# Side-chain swaps in a nanobody directed at transcription elongation factor 1 homolog

Target, eukaryotic transcription elongation factor 1 homolog: MGKRKSSRKPQGSKKREPLETQFTCLFCNHPKAVTCKIDTTARIGYLKCKVCGQEWSHDTDALSEPIDVYSLWIDACEEVNKEN

Starting nanobody (numbered sequentially, not by an antibody scheme): QVQLVESGGGLVQPGGSLRLSCAASGSIGRVLISGWYRQAPGKQRELVAHINLLGITNYADSVKGRFTISRDNAKNTVYLQMNSLKPEDTAVYYCNEQSYAPRPGGGGHYLLEPSWGQGTQVTVSS

Folding the sequences together gives this model.
């Protein structure tokens, strides 16, 4: 005996989001231009924009994900911007 | 969640001006980028302008020099000043924002799904 489940939602959730490693660059605003990666051995996250060449790095921990490197970058950029 | 409300659309003659507003309310998170998009009948939605949290702007070629995007952070409102309007600018204009927020319980951040408003009609016709 099967259980019927009504699905009224669009099929947007049928596509699982790939692992987010590419993001919008804050300096050139190109989508998916910034790639974040983590060296888990060195515990360092790296960020590079393939369009405008921005690069950045920051220490990470064992639970860090690429979006956390991106988030740290945003915080750093915003702190510099507020000082101006 | 975030609610976006567009306003300021209307009927205007060619060469005229309009100022669109996009007011954000609710649990906004930290806004990374705000933008205006437009969709004319029978066409795909296209980018008009972006502004990010650093104040850096980007414009579609078709609107450069005529449109200006700006943001008032105190009012959580994004504006699009549209000058020298042409019939080709006729479309429904949508605002969109992408934000991020701390994960519940701590331990990092996540990107929110981009929010869209309901749109405001701009018609440029004599």

Every structure and binding outcome described here was predicted by computation, and none was measured.

## 1. L53I and G107R

Under L53I in CDR2 and G107R in CDR3, predicted affinity for the target went up sharply. The starting nanobody had no reliable docked position, whereas this mutant did. Its I53 rested against target L26, I74 and E78, while R107 formed a salt bridge with target D61 and lay against L63. A branched hydrocarbon suits the nonpolar L26 and I74, and arginine offers a charge and reach that glycine lacks, but neither swap could be credited alone. Both were kept, and this mutant became the baseline.

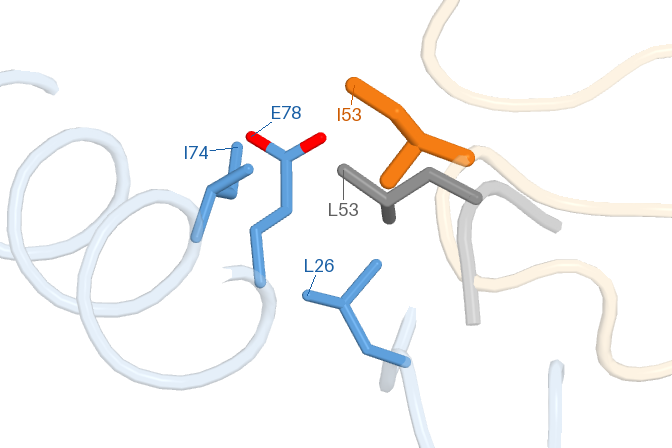
Close-up of L53I with target L26, I74 and E78, showing the old side chain in gray, the new one in orange and the target's residues in blue. In every panel, a dashed line is a polar contact in that particular model; the discussion ignores those that don't recur across predictions.

## 2. L32F and Y100F

The L32F and Y100F mutant, set against the baseline, was a weaker predicted binder. In CDR1, F32 touched target Y70 and I74, as leucine had. In CDR3, F100 kept the tyrosine's contact with target I74 and added S71. Elsewhere, binder I33 and N52 traded their packing against target N29 for T24 and L26, respectively, and binder L54 reached target N81. The larger ring at position 32 may have shifted the fit, though the contacts offered no clear cause. Neither swap was kept.

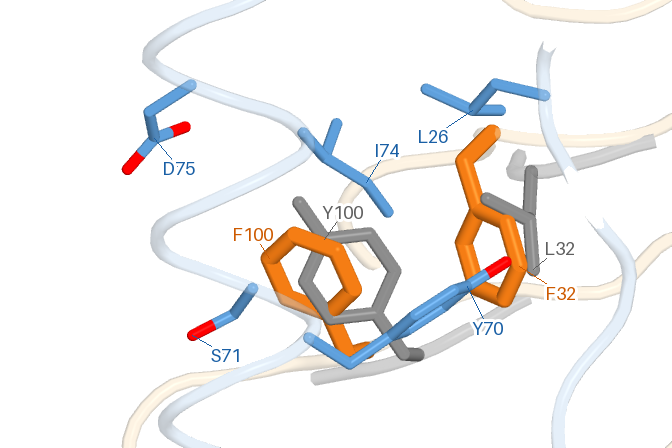
Close-up of L32F and Y100F with target L26, Y70, S71, I74 and D75.

## 3. L32E and N52D

For L32E and N52D, predicted binding deteriorated greatly relative to the baseline, and no dependable pose remained. Binder L32 had lain against target Y70 and I74, and binder N52, in CDR2, had hydrogen-bonded to target N29 and the backbone of L26. Glutamate would bring a charge to a nonpolar patch, and aspartate lacks asparagine's hydrogen-bond donor. Either change could have been responsible, and both were discarded.

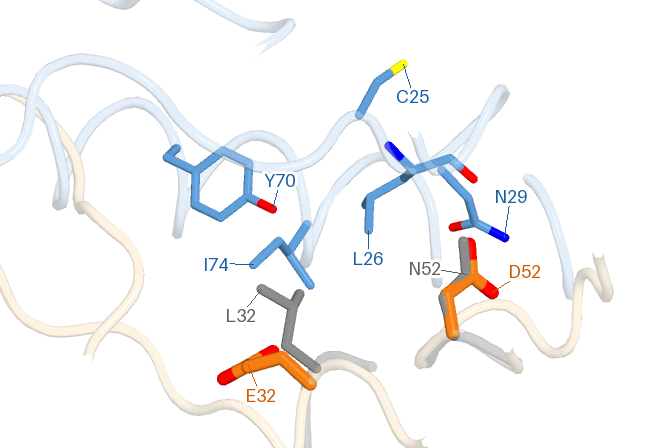
Close-up of L32E and N52D, laid onto the baseline's pose, with target C25, L26, N29, Y70 and I74.

## 4. H109E

Under H109E, predicted affinity went down. This CDR3 histidine had sat against target I67 and S71 and hydrogen-bonded to D68 through both its side chain and its backbone. Glutamate made only a hydrogen bond to target S71. Repulsion from the acidic D68, together with the loss of the ring's packing, was a likely cause. The baseline kept H109.

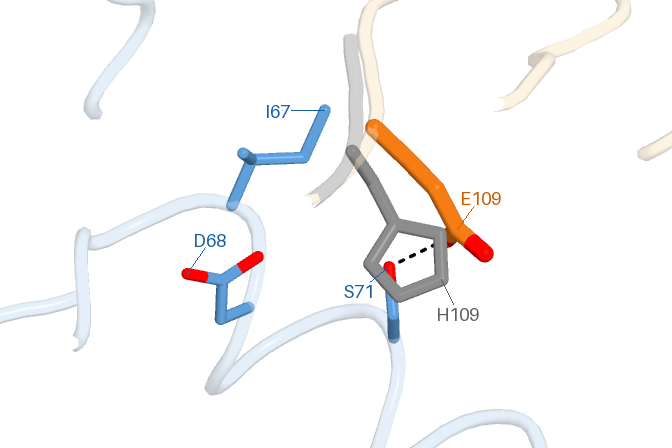
Close-up of H109E with target I67, D68 and S71.

## 5. N52T

The N52T mutant, set against the baseline, was a much weaker predicted binder and could not be placed reliably on the target. Binder N52 had nestled against target N29 and hydrogen-bonded to both that residue and the L26 backbone. Threonine is also polar, but it is shorter and branched, and probably could not reproduce the amide's geometry. This reading also fitted the earlier mutant carrying N52D. Asparagine was retained.

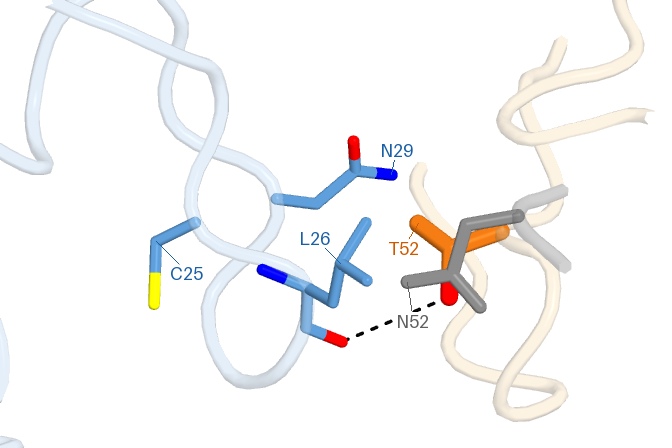
Close-up of N52T with target C25, L26 and N29.

## 6. Y110K

With Y110K, predicted binding deteriorated relative to the baseline. Tyrosine and lysine at this CDR3 position each only grazed target I67, so the contacts did not explain the result. The aromatic ring may have helped support the binder's own loop. The swap was dropped.

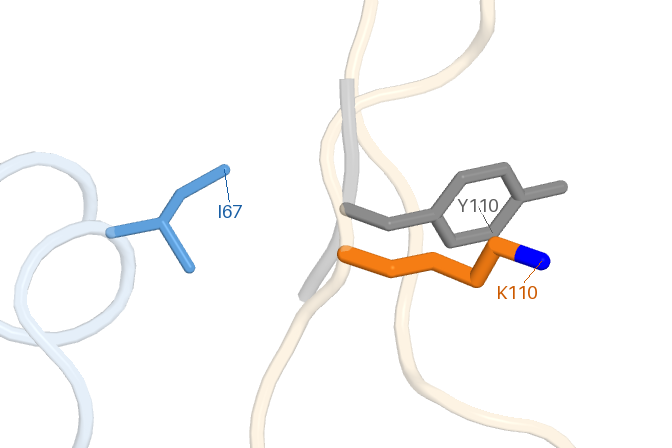
Close-up of Y110K with target I67.

## 7. R30S

Under R30S, predicted affinity fell. R30, in CDR1, had formed salt bridges with target D75 and E78, which lie about a turn apart on a helix. Serine, short and neutral, made no lasting contact with the target. The loss of charge pairing was the most direct explanation, and R30 stayed in the baseline.

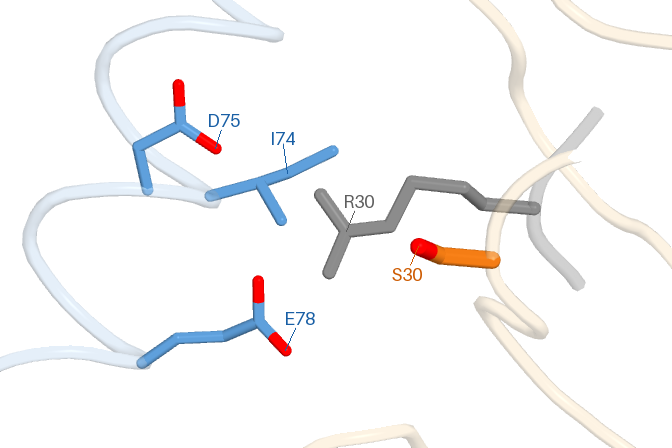
Close-up of R30S with target I74, D75 and E78.

## 8. L32Q and L111P

The L32Q and L111P mutant was predicted to bind far more weakly than the baseline, with no trustworthy pose. Binder L32 had covered target Y70 and I74, and binder L111, in CDR3, had touched target E20, F23 and I67. Glutamine put a polar group in place of one leucine, while proline shortened the other and restricted the backbone. Both largely hydrophobic contacts were plausibly disrupted, but their shares of the loss could not be separated. Neither swap was carried forward.

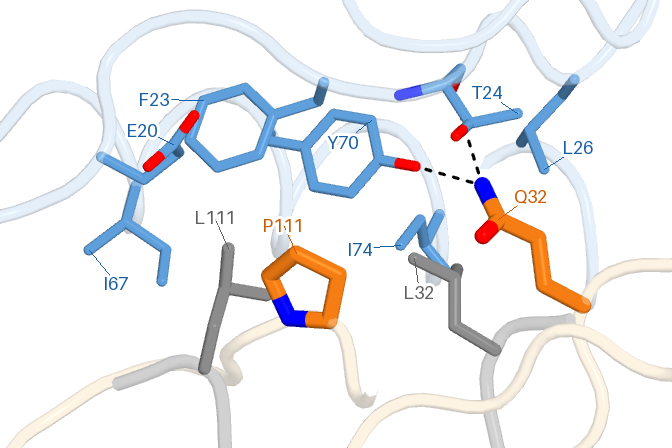
Close-up of L32Q and L111P with target E20, F23, T24, L26, I67, Y70 and I74.

## 9. H50L

For H50L, predicted binding improved relative to the baseline. Histidine and leucine at this CDR2 position both merely brushed target N29, and the only other change was that binder H109 lost its side-chain hydrogen bond to target D68. These contacts did not account for the gain. Leucine may have fitted better within the nanobody, beside the residues that met the target. H50L joined the baseline.

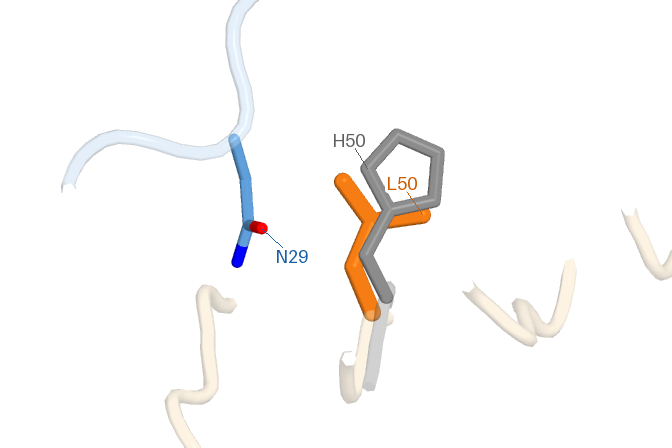
Close-up of H50L with target N29.

## 10. R107G and H109G

Under R107G and H109G, predicted affinity dropped steeply. Binder R107 had paired with target D61 and leaned on L63, whereas G107 had no persistent contact. Binder H109 had lain against target I67 and S71, with hydrogen bonds to D68 and S71, whereas G109 only skimmed I67 and D68. Binder L32 also lost target Y70. Removing both side chains probably stripped CDR3 of anchors and made it more flexible, though neither swap was isolated. Both were rejected.

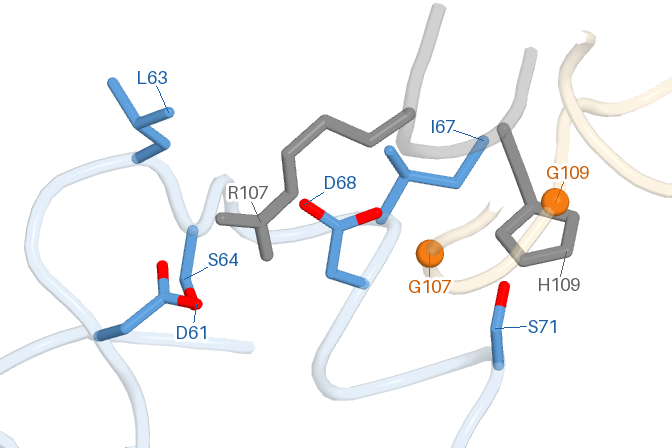
Close-up of R107G and H109G with target D61, L63, S64, I67, D68 and S71.

## 11. I53V and L54F

The I53V and L54F mutant, set against the baseline, was a far weaker predicted binder and had no well-defined placement. In CDR2, I53 had contacted target L26, I74 and E78, while L54 had contacted target L26, C77 and E78 and bonded to N81 through its backbone. Both replacements were hydrophobic, but one was smaller and the other bulkier. The result suggested that shape mattered here, without showing which swap did the damage. The baseline was unchanged.

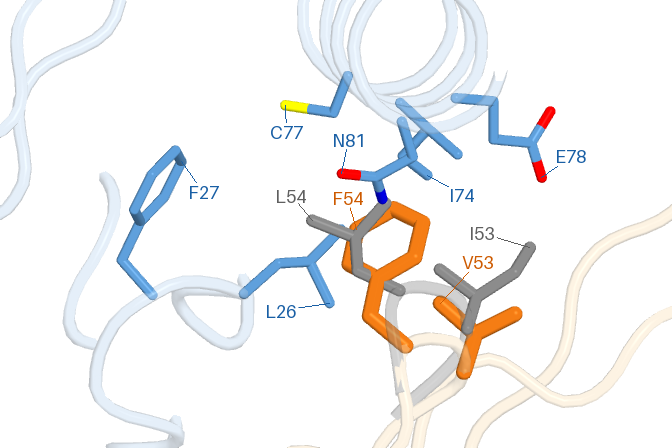
Close-up of I53V and L54F with target L26, F27, I74, C77, E78 and N81.

## 12. R30S

When R30S was made in the baseline that now carried L50, predicted binding deteriorated. As before, serine gave up the salt bridges to target D75 and E78 and formed no stable contact in their place. Binder L54 gained target N81, but binder I53 lost target L26 and binder H109 lost its backbone hydrogen bond to target D68. The same outcome in both backgrounds supported a role for the positive charge, and R30 was kept.

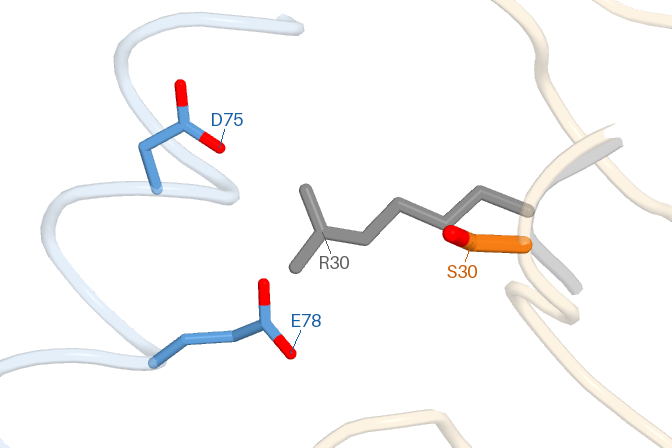
Close-up of R30S with target D75 and E78.

## 13. L32N and Y110G

Under L32N and Y110G, predicted affinity went down sharply, and the docking became unreliable. Binder L32 had rested on target L26, Y70 and I74, while binder Y110 had only marginal contact with target I67. Every mutant with a polar residue at position 32 had now lost its pose, consistent with a need for a nonpolar side chain. Each had carried a second swap, however, and here glycine could have loosened CDR3. Both swaps were discarded.

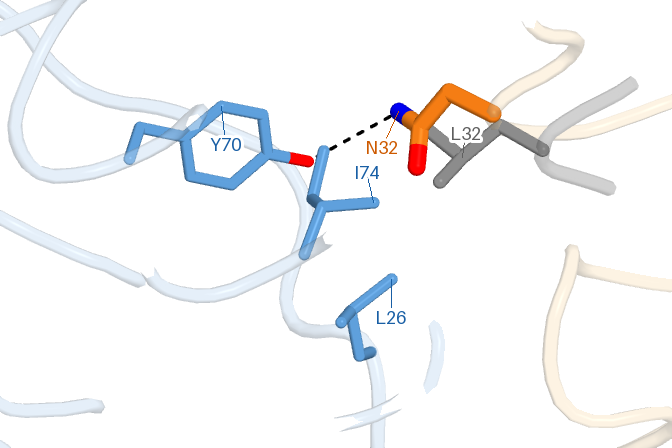
Close-up of L32N with target L26, Y70 and I74.

## 14. I53F

The I53F mutant was a weaker predicted binder than the baseline. Phenylalanine kept target L26 and E78 but touched C77 instead of I74. Binder R30 lost its salt bridge to target D75, and binder L54 lost target E78 and its backbone bond to N81, although it now rested against N81. New hydrogen bonds, from binder N58 to the target C28 backbone and from binder Y100 to target E78, evidently did not compensate. The ring was probably too bulky to leave its neighbors undisturbed, and I53 was retained.

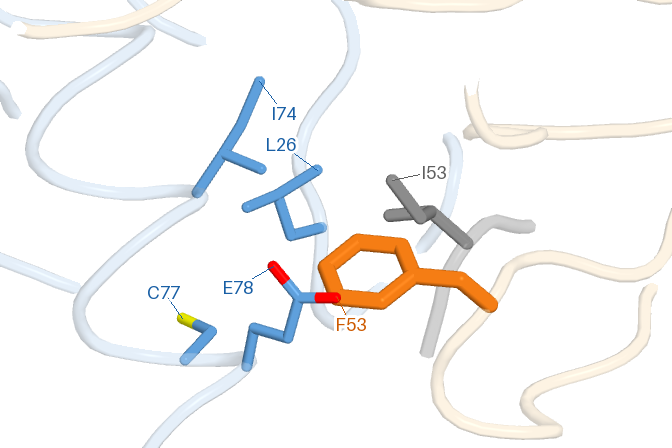
Close-up of I53F with target L26, I74, C77 and E78.

## 15. N58F

With N58F, predicted binding deteriorated relative to the baseline. N58, in CDR2, had both touched target N29 and hydrogen-bonded to it, whereas phenylalanine could only touch it. Binder I33 and N52 also shifted their packing from target N29 to T24 and L26, respectively. The ring probably suited this polar site less well than an amide able to pair with the target's own. The swap was not kept.

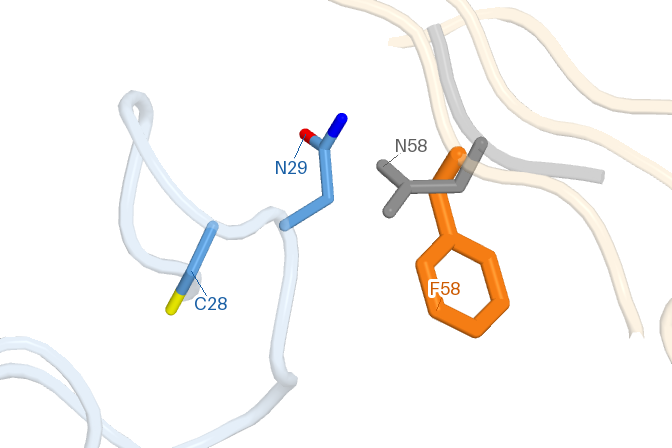
Close-up of N58F with target C28 and N29.

## 16. L54G

Under L54G, predicted affinity fell substantially. Leucine had lain against target L26, C77 and E78, with a backbone bond to N81, but glycine made only faint contact with C77 and N81. Binder L50 gained packing against target N29, and binder I53 gained a backbone bond to target N81 while losing L26. In CDR3, R103 lost its salt bridge to target E65, and H109 its backbone bond to target D68. The leucine therefore appeared to fill a space that helped seat the whole nanobody, and it was retained.

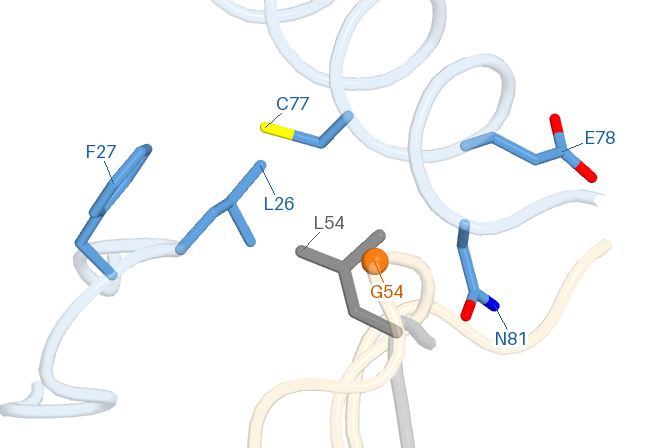
Close-up of L54G with target L26, F27, C77, E78 and N81.

## 17. G108A

The G108A mutant, set against the baseline, was predicted to bind more weakly. Both residues had only slight contact with target D68, which left the loss unexplained. Glycine may have permitted a CDR3 backbone shape, between binder R107 and H109, that alanine disfavored. G108 stayed.

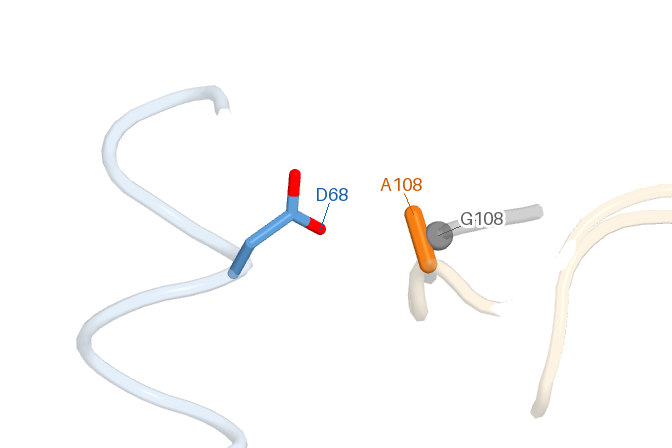
Close-up of G108A with target D68.

## 18. N58L

For N58L, predicted binding deteriorated markedly relative to the baseline. Leucine still touched target N29 but could not hydrogen-bond to it, and binder I53 lost target L26. Because leucine is close to asparagine in size, this result and N58F together pointed to the missing polar group more than to bulk. Why leucine cost more than phenylalanine was unclear. The baseline kept N58.

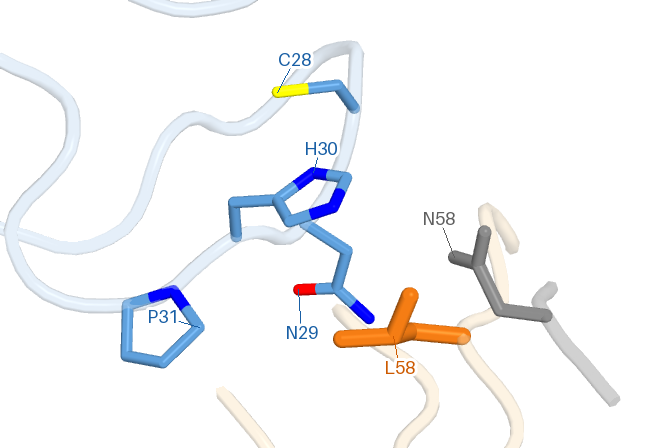
Close-up of N58L with target C28, N29, H30 and P31.

## 19. Y100I

Under Y100I, predicted affinity went up. Tyrosine had contacted only target I74, whereas isoleucine lay against I67, S71 and I74 along one face of the helix. Binder L54 gained target N81 and binder H109 regained its side-chain bond to target D68, although binder I53 lost target I74. The compact, branched side chain probably fitted the helix better than a ring. The earlier Y100F mutant had also reached S71 without a predicted gain, but it carried L32F as well. Y100I was kept.

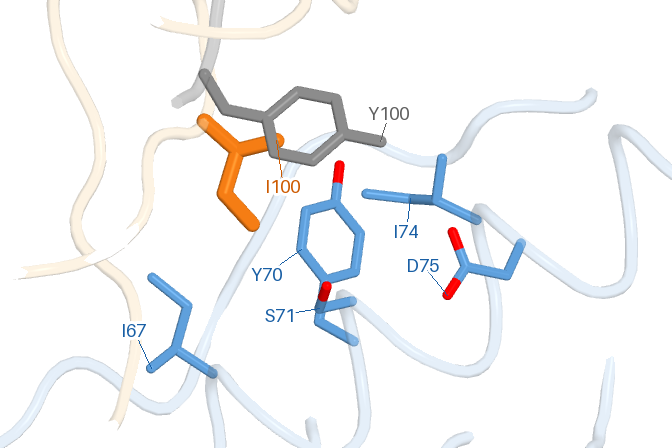
Close-up of Y100I with target I67, Y70, S71, I74 and D75.

## The final design and what the predictions favored

The best design carried H50L, L53I, Y100I and G107R. It was predicted to bind far better than the starting nanobody, and its interface was modelled with confidence.

Final sequence: QVQLVESGGGLVQPGGSLRLSCAASGSIGRVLISGWYRQAPGKQRELVALINILGITNYADSVKGRFTISRDNAKNTVYLQMNSLKPEDTAVYYCNEQSIAPRPGGRGHYLLEPSWGQGTQVTVSS

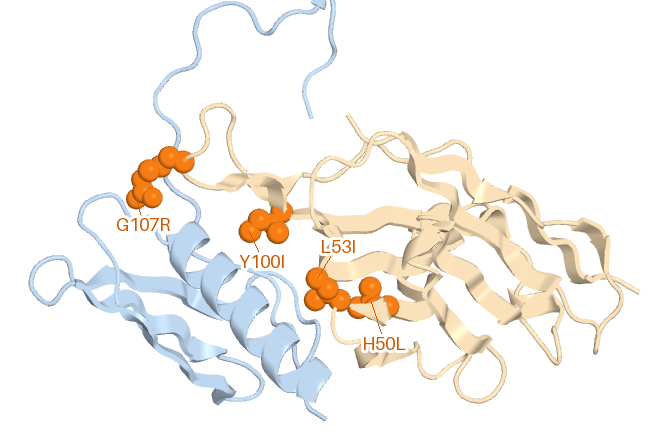
The whole final complex, with the target in pale blue, the binder in pale orange and the side chains that differ from the start as orange spheres.

The predictions favored aliphatic side chains over the target's nonpolar surface. Binder L32 covered target Y70 and I74, I100 covered I67, S71 and I74, and L111 covered F23 and I67. Binder I53 and L54 shared target L26 and E78, with L54 extending to F27, C77 and N81. Phenylalanine at position 53 and glycine at position 54 each lowered predicted affinity, while the evidence for L32 and L111 came only from paired swaps.

Around target N29, the predictions favored asparagine at binder positions 52 and 58, where the amides supplied hydrogen bonds, with binder I33 and I56 contacting the same residue. The target's acidic residues were met by arginine or histidine: binder R30 paired with D75 and E78, R103 with E65, R107 with D61, and H109 with D68. Binder L50, G108 and Y110 were also preferred despite little direct contact, possibly for their effect on the nanobody's own shape.

The changes to avoid, according to these predictions, were polar residues on the hydrophobic patch, rings or glycine in place of its well-fitted aliphatic side chains, loss of the amides beside target N29, an acid facing target D68, and removal of the arginines that reached the target's carboxylates.